Researcher: The target is a DUF402 domain-containing protein from Bacillales. Its site is an arginine-rich strand with neighbouring loops.

Target sequence: MKRKFGDRANWRRISRRRFTCRYVESERFTGYITLYTIYNLKEPLWKTYGNHTYRIADKGYSWLQYFPENCHYIVTAMFNERQEIIQWYIDTCKIQGVTDQGVPWFDDLYLDVVVLSNGEVFLLDEDELDDALRRSDITTEDYNLATLTAKHLLHEIDAHQFPYFMMSLEHRKQLFENGEFRRKI

Starting binder, a minibinder: MELEMRIVPGAGSLIITTEEERDDDNLIVTARLELRVPRDPSEATLRRALRIAAAYYRYVRRRARRR

In silico complex, binder last:
Amino acid sequence: MKRKFGDRANWRRISRRRFTCRYVESERFTGYITLYTIYNLKEPLWKTYGNHTYRIADKGYSWLQYFPENCHYIVTAMFNERQEIIQWYIDTCKIQGVTDQGVPWFDDLYLDVVVLSNGEVFLLDEDELDDALRRSDITTEDYNLATLTAKHLLHEIDAHQFPYFMMSLEHRKQLFENGEFRRKI
Amino acid sequence: MELEMRIVPGAGSLIITTEEERDDDNLIVTARLELRVPRDPSEATLRRALRIAAAYYRYVRRRARRR
């Protein structure tokens, strides 16, 4: 089980980036939201789902990440350089928190759900979850938490009751503007 | 490393923005912290926000010294 940090401080592929982080408390969402904008990188990042390969990180791309309070998942909405959604990548997690410096983090439970912009849905890394249980890196309770969380996510996505589809564009715009403002004195 | 800190009226939030540029053994960091405070923030709320800002400054400064 690996702890992942929202600012991705050690992502060596990226040579220039902006990271904006904000806590939000509203009727529709409570938790941390971060925006990671890529200005320069060594090479694009590609991911394959099914029979197609997708570019998910490149110059001008941005990753909007939601850390919802009291939930066992983290949602990353990934946008291309034209601010068009590529996919939503959902990590299952055992616990999430925030560092003393205000950087959100989570402990990854291996299972991931991916929703492509065309609506296709994939459940990933079941073999890694099974391996982690066999190695006793997680408990049976952790395994059941991951699988139950993924099942609920898949159900909500299929029922068109996954709110992150509708609110991602607004929050990306908001966080981007928050990171751009500078008053001259 | 540069750090800009702003205190403005708002709904009581802290917005942290960091730009980083990495070459060879250097990490160049610019950080901006925007503290949005209600008209009458409690002292505890303000103290907590300032503590987080100071901790974030130290975190970024430590990272800016990386080899």

Modeller: The binder's second strand pairs with that strand, while its helix lies against target Gln101. All structures and changes in binding here are computed, not measured.

Researcher: Could aspartate in place of binder Gly12, with serine in place of Thr18, cost the binder some grip?

Modeller: No, the predicted grip tightens greatly, making this the running best. Ser18 keeps threonine's backbone pairing with target Phe19 and adds hydrogen bonding to target Arg17. Loop residue 12 has no steady contact either way. Neither mutation can be credited alone.

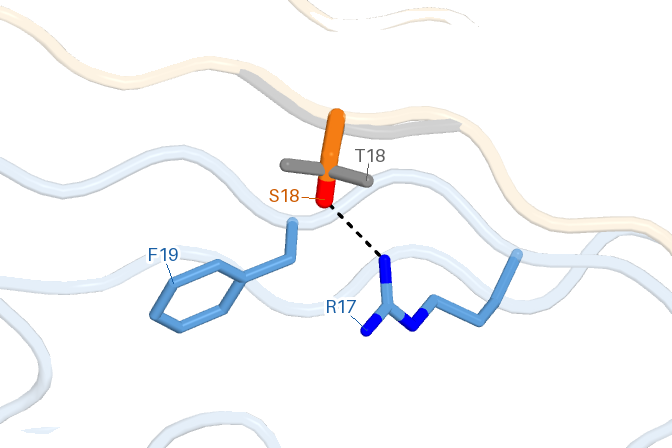
Serine in place of Thr18 near target Arg17 and Phe19, with the old side chain gray, the new orange and the target blue. Each close-up shows one of several predicted models, with close polar atoms joined by dashes; a bond that most other predictions lack is treated as absent in the text.

Researcher: What is the expected outcome of alanine in place of Ser13 and glutamine in place of Arg22?

Modeller: Probably improved binding, so both join the running best. Gln22 keeps the pairing with target Ser15 and adds a hydrogen bond to target Ile14's backbone. Shedding a positive charge may suit this basic site. Residue 13 still only grazes target Arg22, which now forms a salt bridge with binder Asp12.

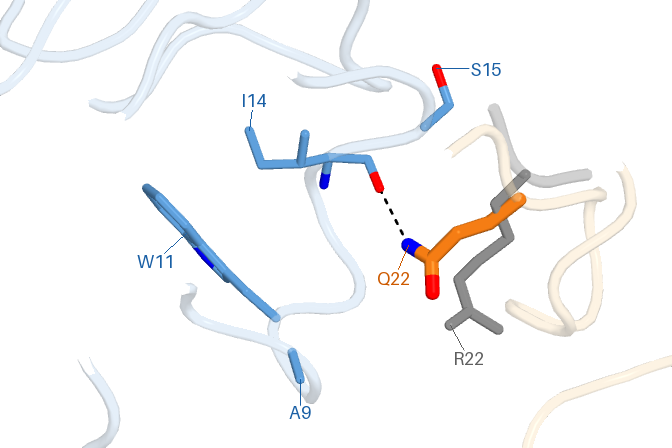
Glutamine in place of Arg22, near target Ile14 and Ser15.

Researcher: True or false: serine in place of Glu19 and histidine in place of Tyr59 would favor binding over the running best.

Modeller: False; predicted binding is far worse, with no reliable placement of the binder. Glu19 forms salt bridges with target Arg16 and Arg18, which serine cannot. Tyr59, on the helix, rests against target Ala9 and Gln101. Either loss could matter.

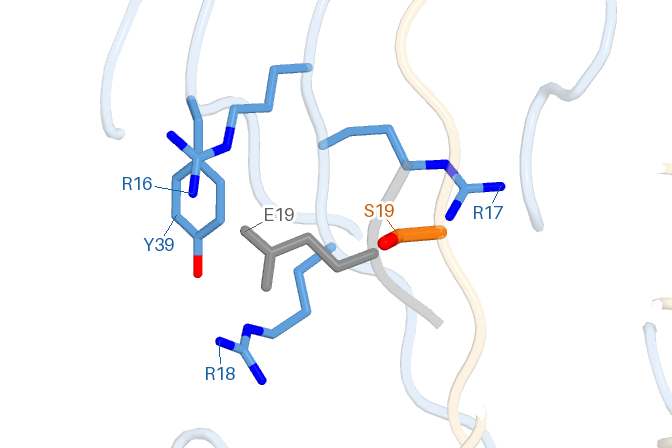
Serine in place of Glu19, overlaid on the earlier pose near target Arg16, Arg18 and Tyr39.

Researcher: Does serine in place of Ala13, with leucine in place of Gln22, leave binding intact?

Modeller: Yes, essentially untouched in the prediction, and the running best stays. Ser13 hydrogen-bonds to target Arg22. Leu22 loses the bond to target Ile14 but keeps the backbone pairing and leans on target Ser15, so gains may offset losses.

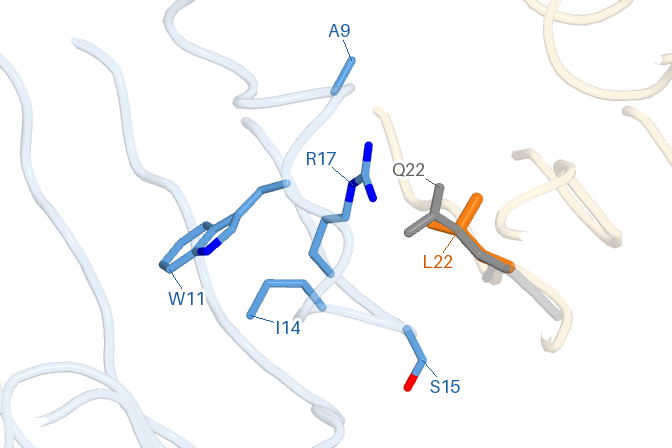
Leucine in place of Gln22, near target Ile14 and Ser15.

Researcher: How do valine in place of Ile16 and glutamate in place of Asp24 affect recognition of the target?

Modeller: Predicted recognition suffers badly. Val16 still pairs with target Cys21 but loses isoleucine's contact with target Gly102, perhaps because it is shorter. Loop residue 24 loses a faint contact with target Lys42, and binder Asp12's salt bridge disappears.

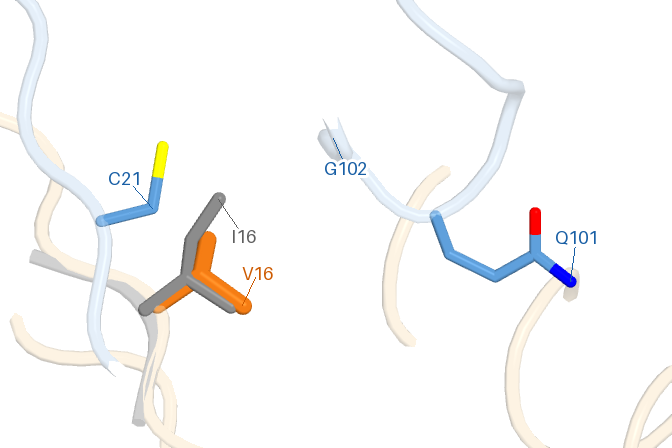
Valine in place of Ile16, near target Cys21 and Gly102.

Researcher: Could leucine in place of Ile15 and lysine in place of Glu20 weaken the hold?

Modeller: Yes, the predicted hold loosens sharply, and no dependable pose emerges. Ile15 nestles against target Arg22, Gly179 and Glu180, where leucine's different branching may fit poorly. Lysine puts a positive charge where Glu20 forms a salt bridge with target Arg17, plausibly turning attraction into repulsion.

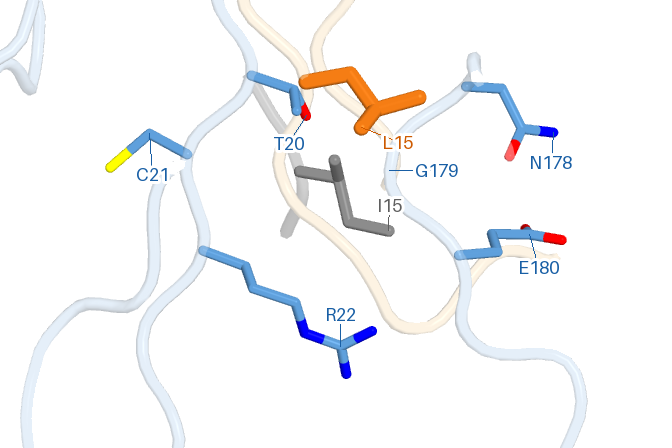
Leucine in place of Ile15, overlaid on the earlier pose near target Arg22, Gly179 and Glu180.

Researcher: What should we expect from asparagine in place of Ala11 and methionine in place of Asp25?

Modeller: Probably much diminished binding. These loop residues only brush target Glu180 and Arg12, respectively, and neither replacement makes steady contact. Binder Asn26 and Tyr59 lose some packing, but the contacts don't clearly explain so large a drop.

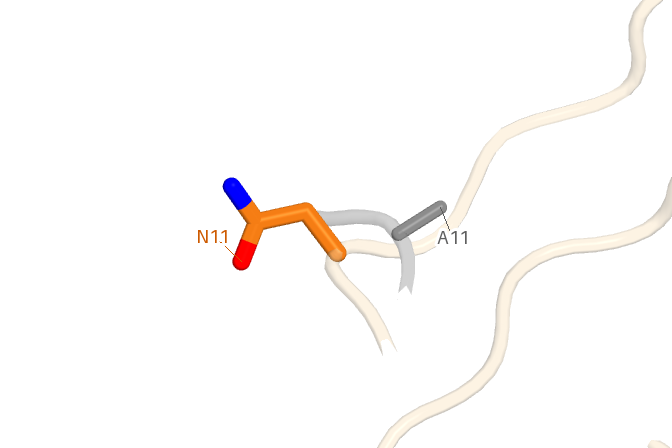
Asparagine in place of Ala11, with the old binder overlaid on the new pose and no target residue close enough to draw.

Researcher: True or false: leucine in place of Glu20 and lysine in place of Glu21 would favor binding.

Modeller: False; they are predicted to disfavor it strongly. Leu20 keeps the backbone pairing and packing with target Arg17 but cannot form the salt bridge. Lys21 still lies against target Arg16, which loses its salt bridge to binder Glu19. Removing acids beside these arginines is a likely cause.

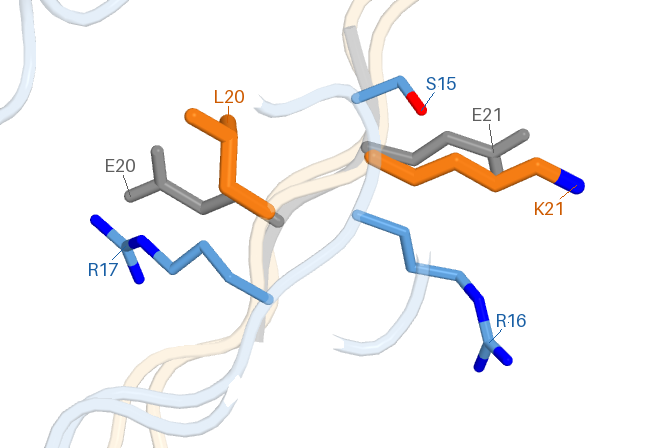
Leucine in place of Glu20 and lysine in place of Glu21, near target Arg16 and Arg17.

Researcher: Does binding survive tryptophan in place of Asp12 and valine in place of Ile16?

Modeller: No, predicted binding is severely impaired, and the binder's position becomes uncertain. Tryptophan cannot reproduce Asp12's salt bridge with target Arg22, and valine may again fall short of target Gly102.

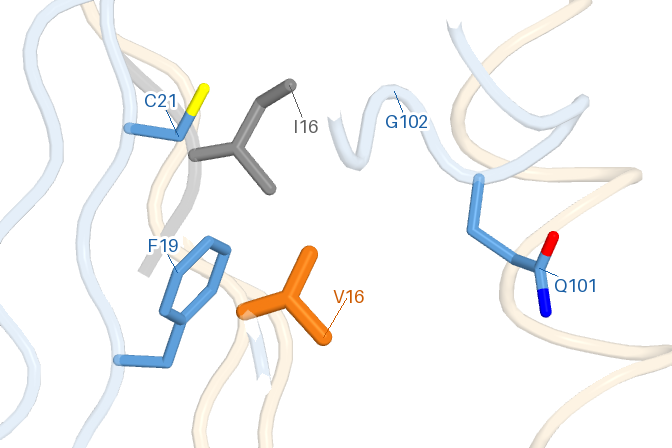
Valine in place of Ile16, overlaid on the earlier pose near target Cys21 and Gly102.

Researcher: Help me understand how threonine in place of Ser18 and glycine in place of Asn26 affect recognition.

Modeller: Predicted recognition looks essentially the same, so neither is kept. Thr18 still pairs with target Phe19 but drops the hydrogen bonding to target Arg17. Gly26 gives up asparagine's bond to target Lys42 and most contact with target Arg12. Those interactions seem dispensable, though binder Gln22's added contacts may compensate.

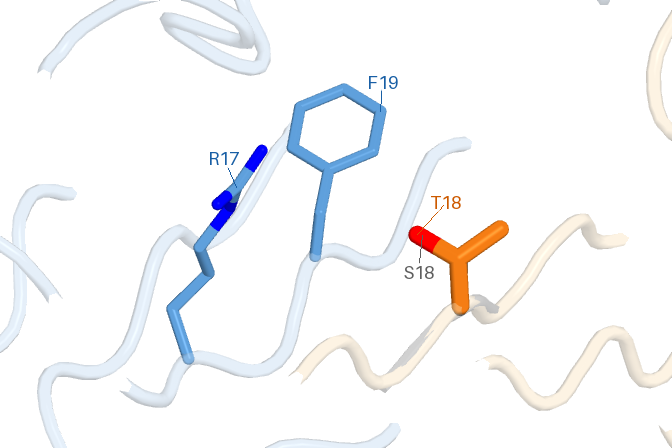
Threonine in place of Ser18, near target Arg17 and Phe19.

Researcher: Could threonine in place of Ile16 and phenylalanine in place of Ser18 cost some grip?

Modeller: Yes, the modelled grip loosens greatly. Both keep their backbone pairing, but the smaller, polar Thr16 loses target Gly102. Phe18 lies against target Arg17 instead of hydrogen-bonding to it, and may crowd out binder Glu20, whose packing there vanishes.

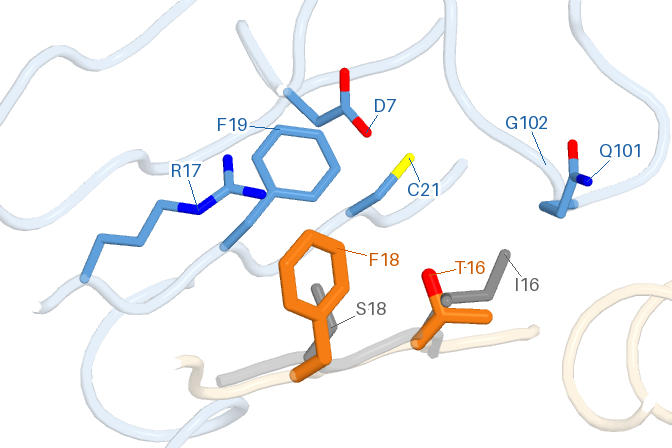
Threonine in place of Ile16 and phenylalanine in place of Ser18, near target Arg17, Phe19, Cys21 and Gly102.

Researcher: What is expected of serine in place of Thr17 and tryptophan in place of Asn26?

Modeller: Probably far weaker binding, and the pose shifts. Ser17 keeps the hydrogen bond to target Thr20 but, lacking threonine's methyl group, no longer sits snugly against that residue or target Arg18. Trp26 loses target Arg12 and Lys42. Since glycine is tolerated there, bulk is a likelier problem than those lost contacts.

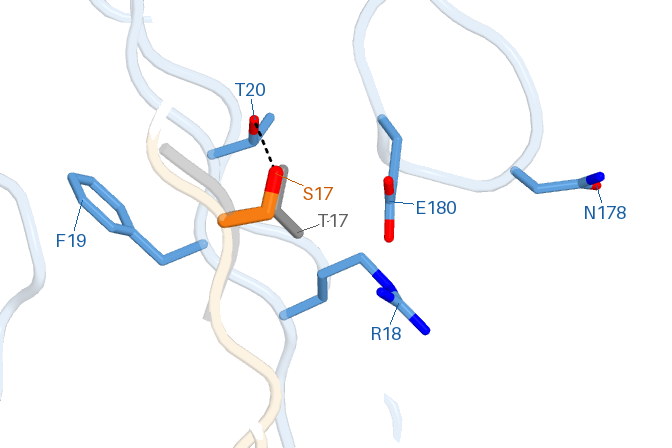
Serine in place of Thr17, near target Arg18 and Thr20.

Researcher: True or false: glycine in place of both Asp24 and Ala55 would favor binding.

Modeller: False; the predictions disfavor it heavily. Gly55 trades alanine's packing against target Asp100 and Gln101 for a backbone hydrogen bond to Gln101, and glycine may destabilize the helix. Gly24 loses the slight contact with target Lys42, and binder Asp12's salt bridge also goes.

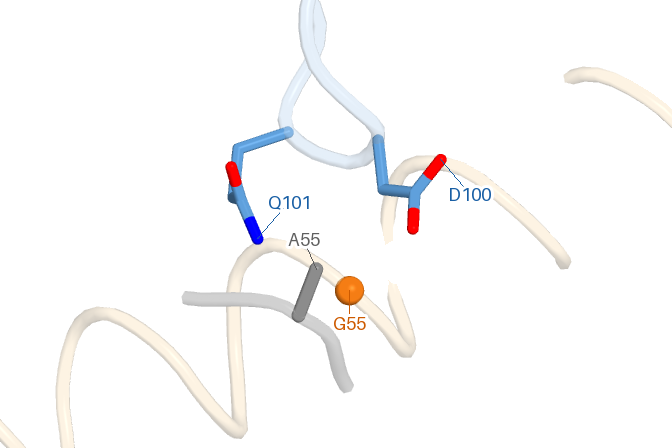
Glycine in place of Ala55, near target Asp100 and Gln101.

Researcher: Do valine in place of Ile16 and isoleucine in place of Glu21 leave binding intact?

Modeller: No, they greatly impair predicted binding. Val16 loses both target Gly102 and the pairing with target Cys21, which it now scarcely reaches. Ile21 still contacts target Arg16 but offers it no opposite charge.

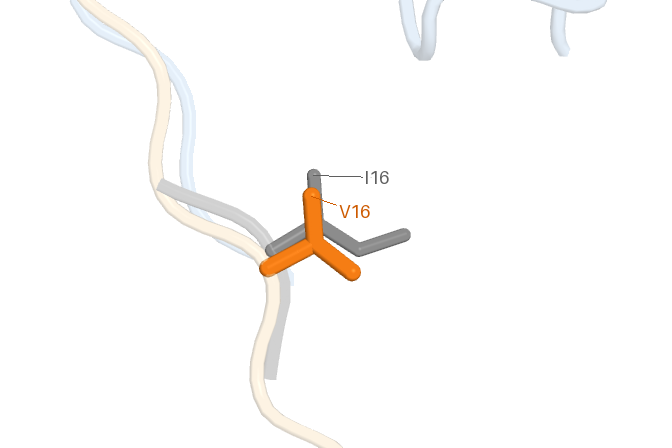
Valine in place of Ile16, with the old binder overlaid on the new pose and no target residue near enough to draw.

Researcher: How is recognition affected by isoleucine in place of Glu21 and phenylalanine in place of Tyr56?

Modeller: Predicted recognition suffers greatly, leaving no trustworthy pose. Tyr56, on the helix, only skims target Gln101. Glu21 lies against target Arg16 without a salt bridge, so its charge may help more diffusely, but the contacts don't settle this.

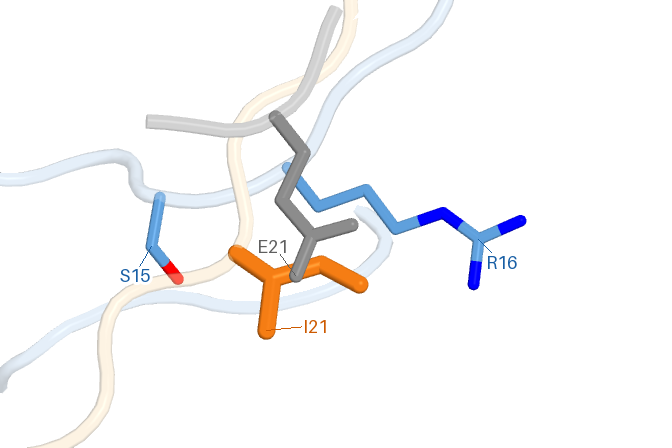
Isoleucine in place of Glu21, overlaid on the earlier pose near target Ser15 and Arg16.

Researcher: Could phenylalanine in place of Leu14 and histidine in place of Gln22 loosen the grip?

Modeller: No, the predicted grip stays about as before, and neither is kept. Loop residue 14 remains at the fringe of target Cys21 and Arg22. His22 keeps the pairing with target Ser15 and loses the bond to target Ile14, which again seems optional.

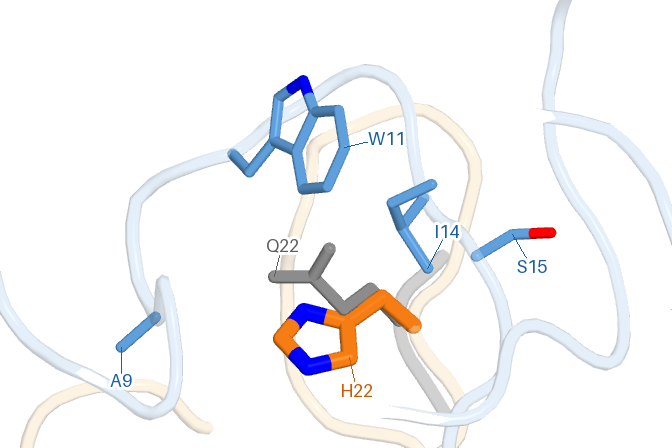
Histidine in place of Gln22, near target Ile14 and Ser15.

Researcher: Which design is best overall?

Modeller: The one with Asp12, Ala13, Ser18 and Gln22. It is predicted to bind far better than the start, with a confidently modelled interface.

Its sequence: MELEMRIVPGADALIITSEEEQDDDNLIVTARLELRVPRDPSEATLRRALRIAAAYYRYVRRRARRR

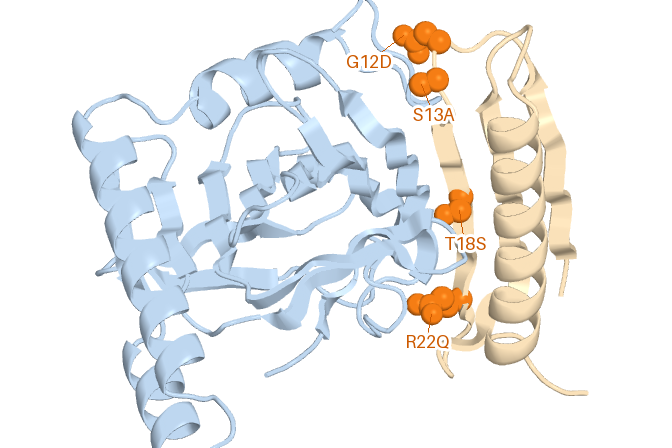
The whole final complex, with the target pale blue, the binder pale orange and side chains differing from the start as orange spheres.

Researcher: What does this target want from a binder?

Modeller: The predictions favor a strand pairing through binder positions 16, 18, 20 and 22 with target Cys21, Phe19, Arg17 and Ser15. They favor glutamates at binder 19 to 21, facing target Arg16, Arg17 and Arg18, and aspartate at 12, facing target Arg22. Packing comes from binder Ile15, Ile16 and Thr17, with Ala55 and Tyr59 against target Gln101. Serine or threonine suits binder position 18, and glutamine, leucine or histidine suits 22.

Mutations all come in pairs, so individual preferences are inferences. Still, the predictions argue against removing those acids, adding positive charge beside the arginines, shrinking binder residues 16, 17 or 55, or putting bulky rings at 12, 18 or 26.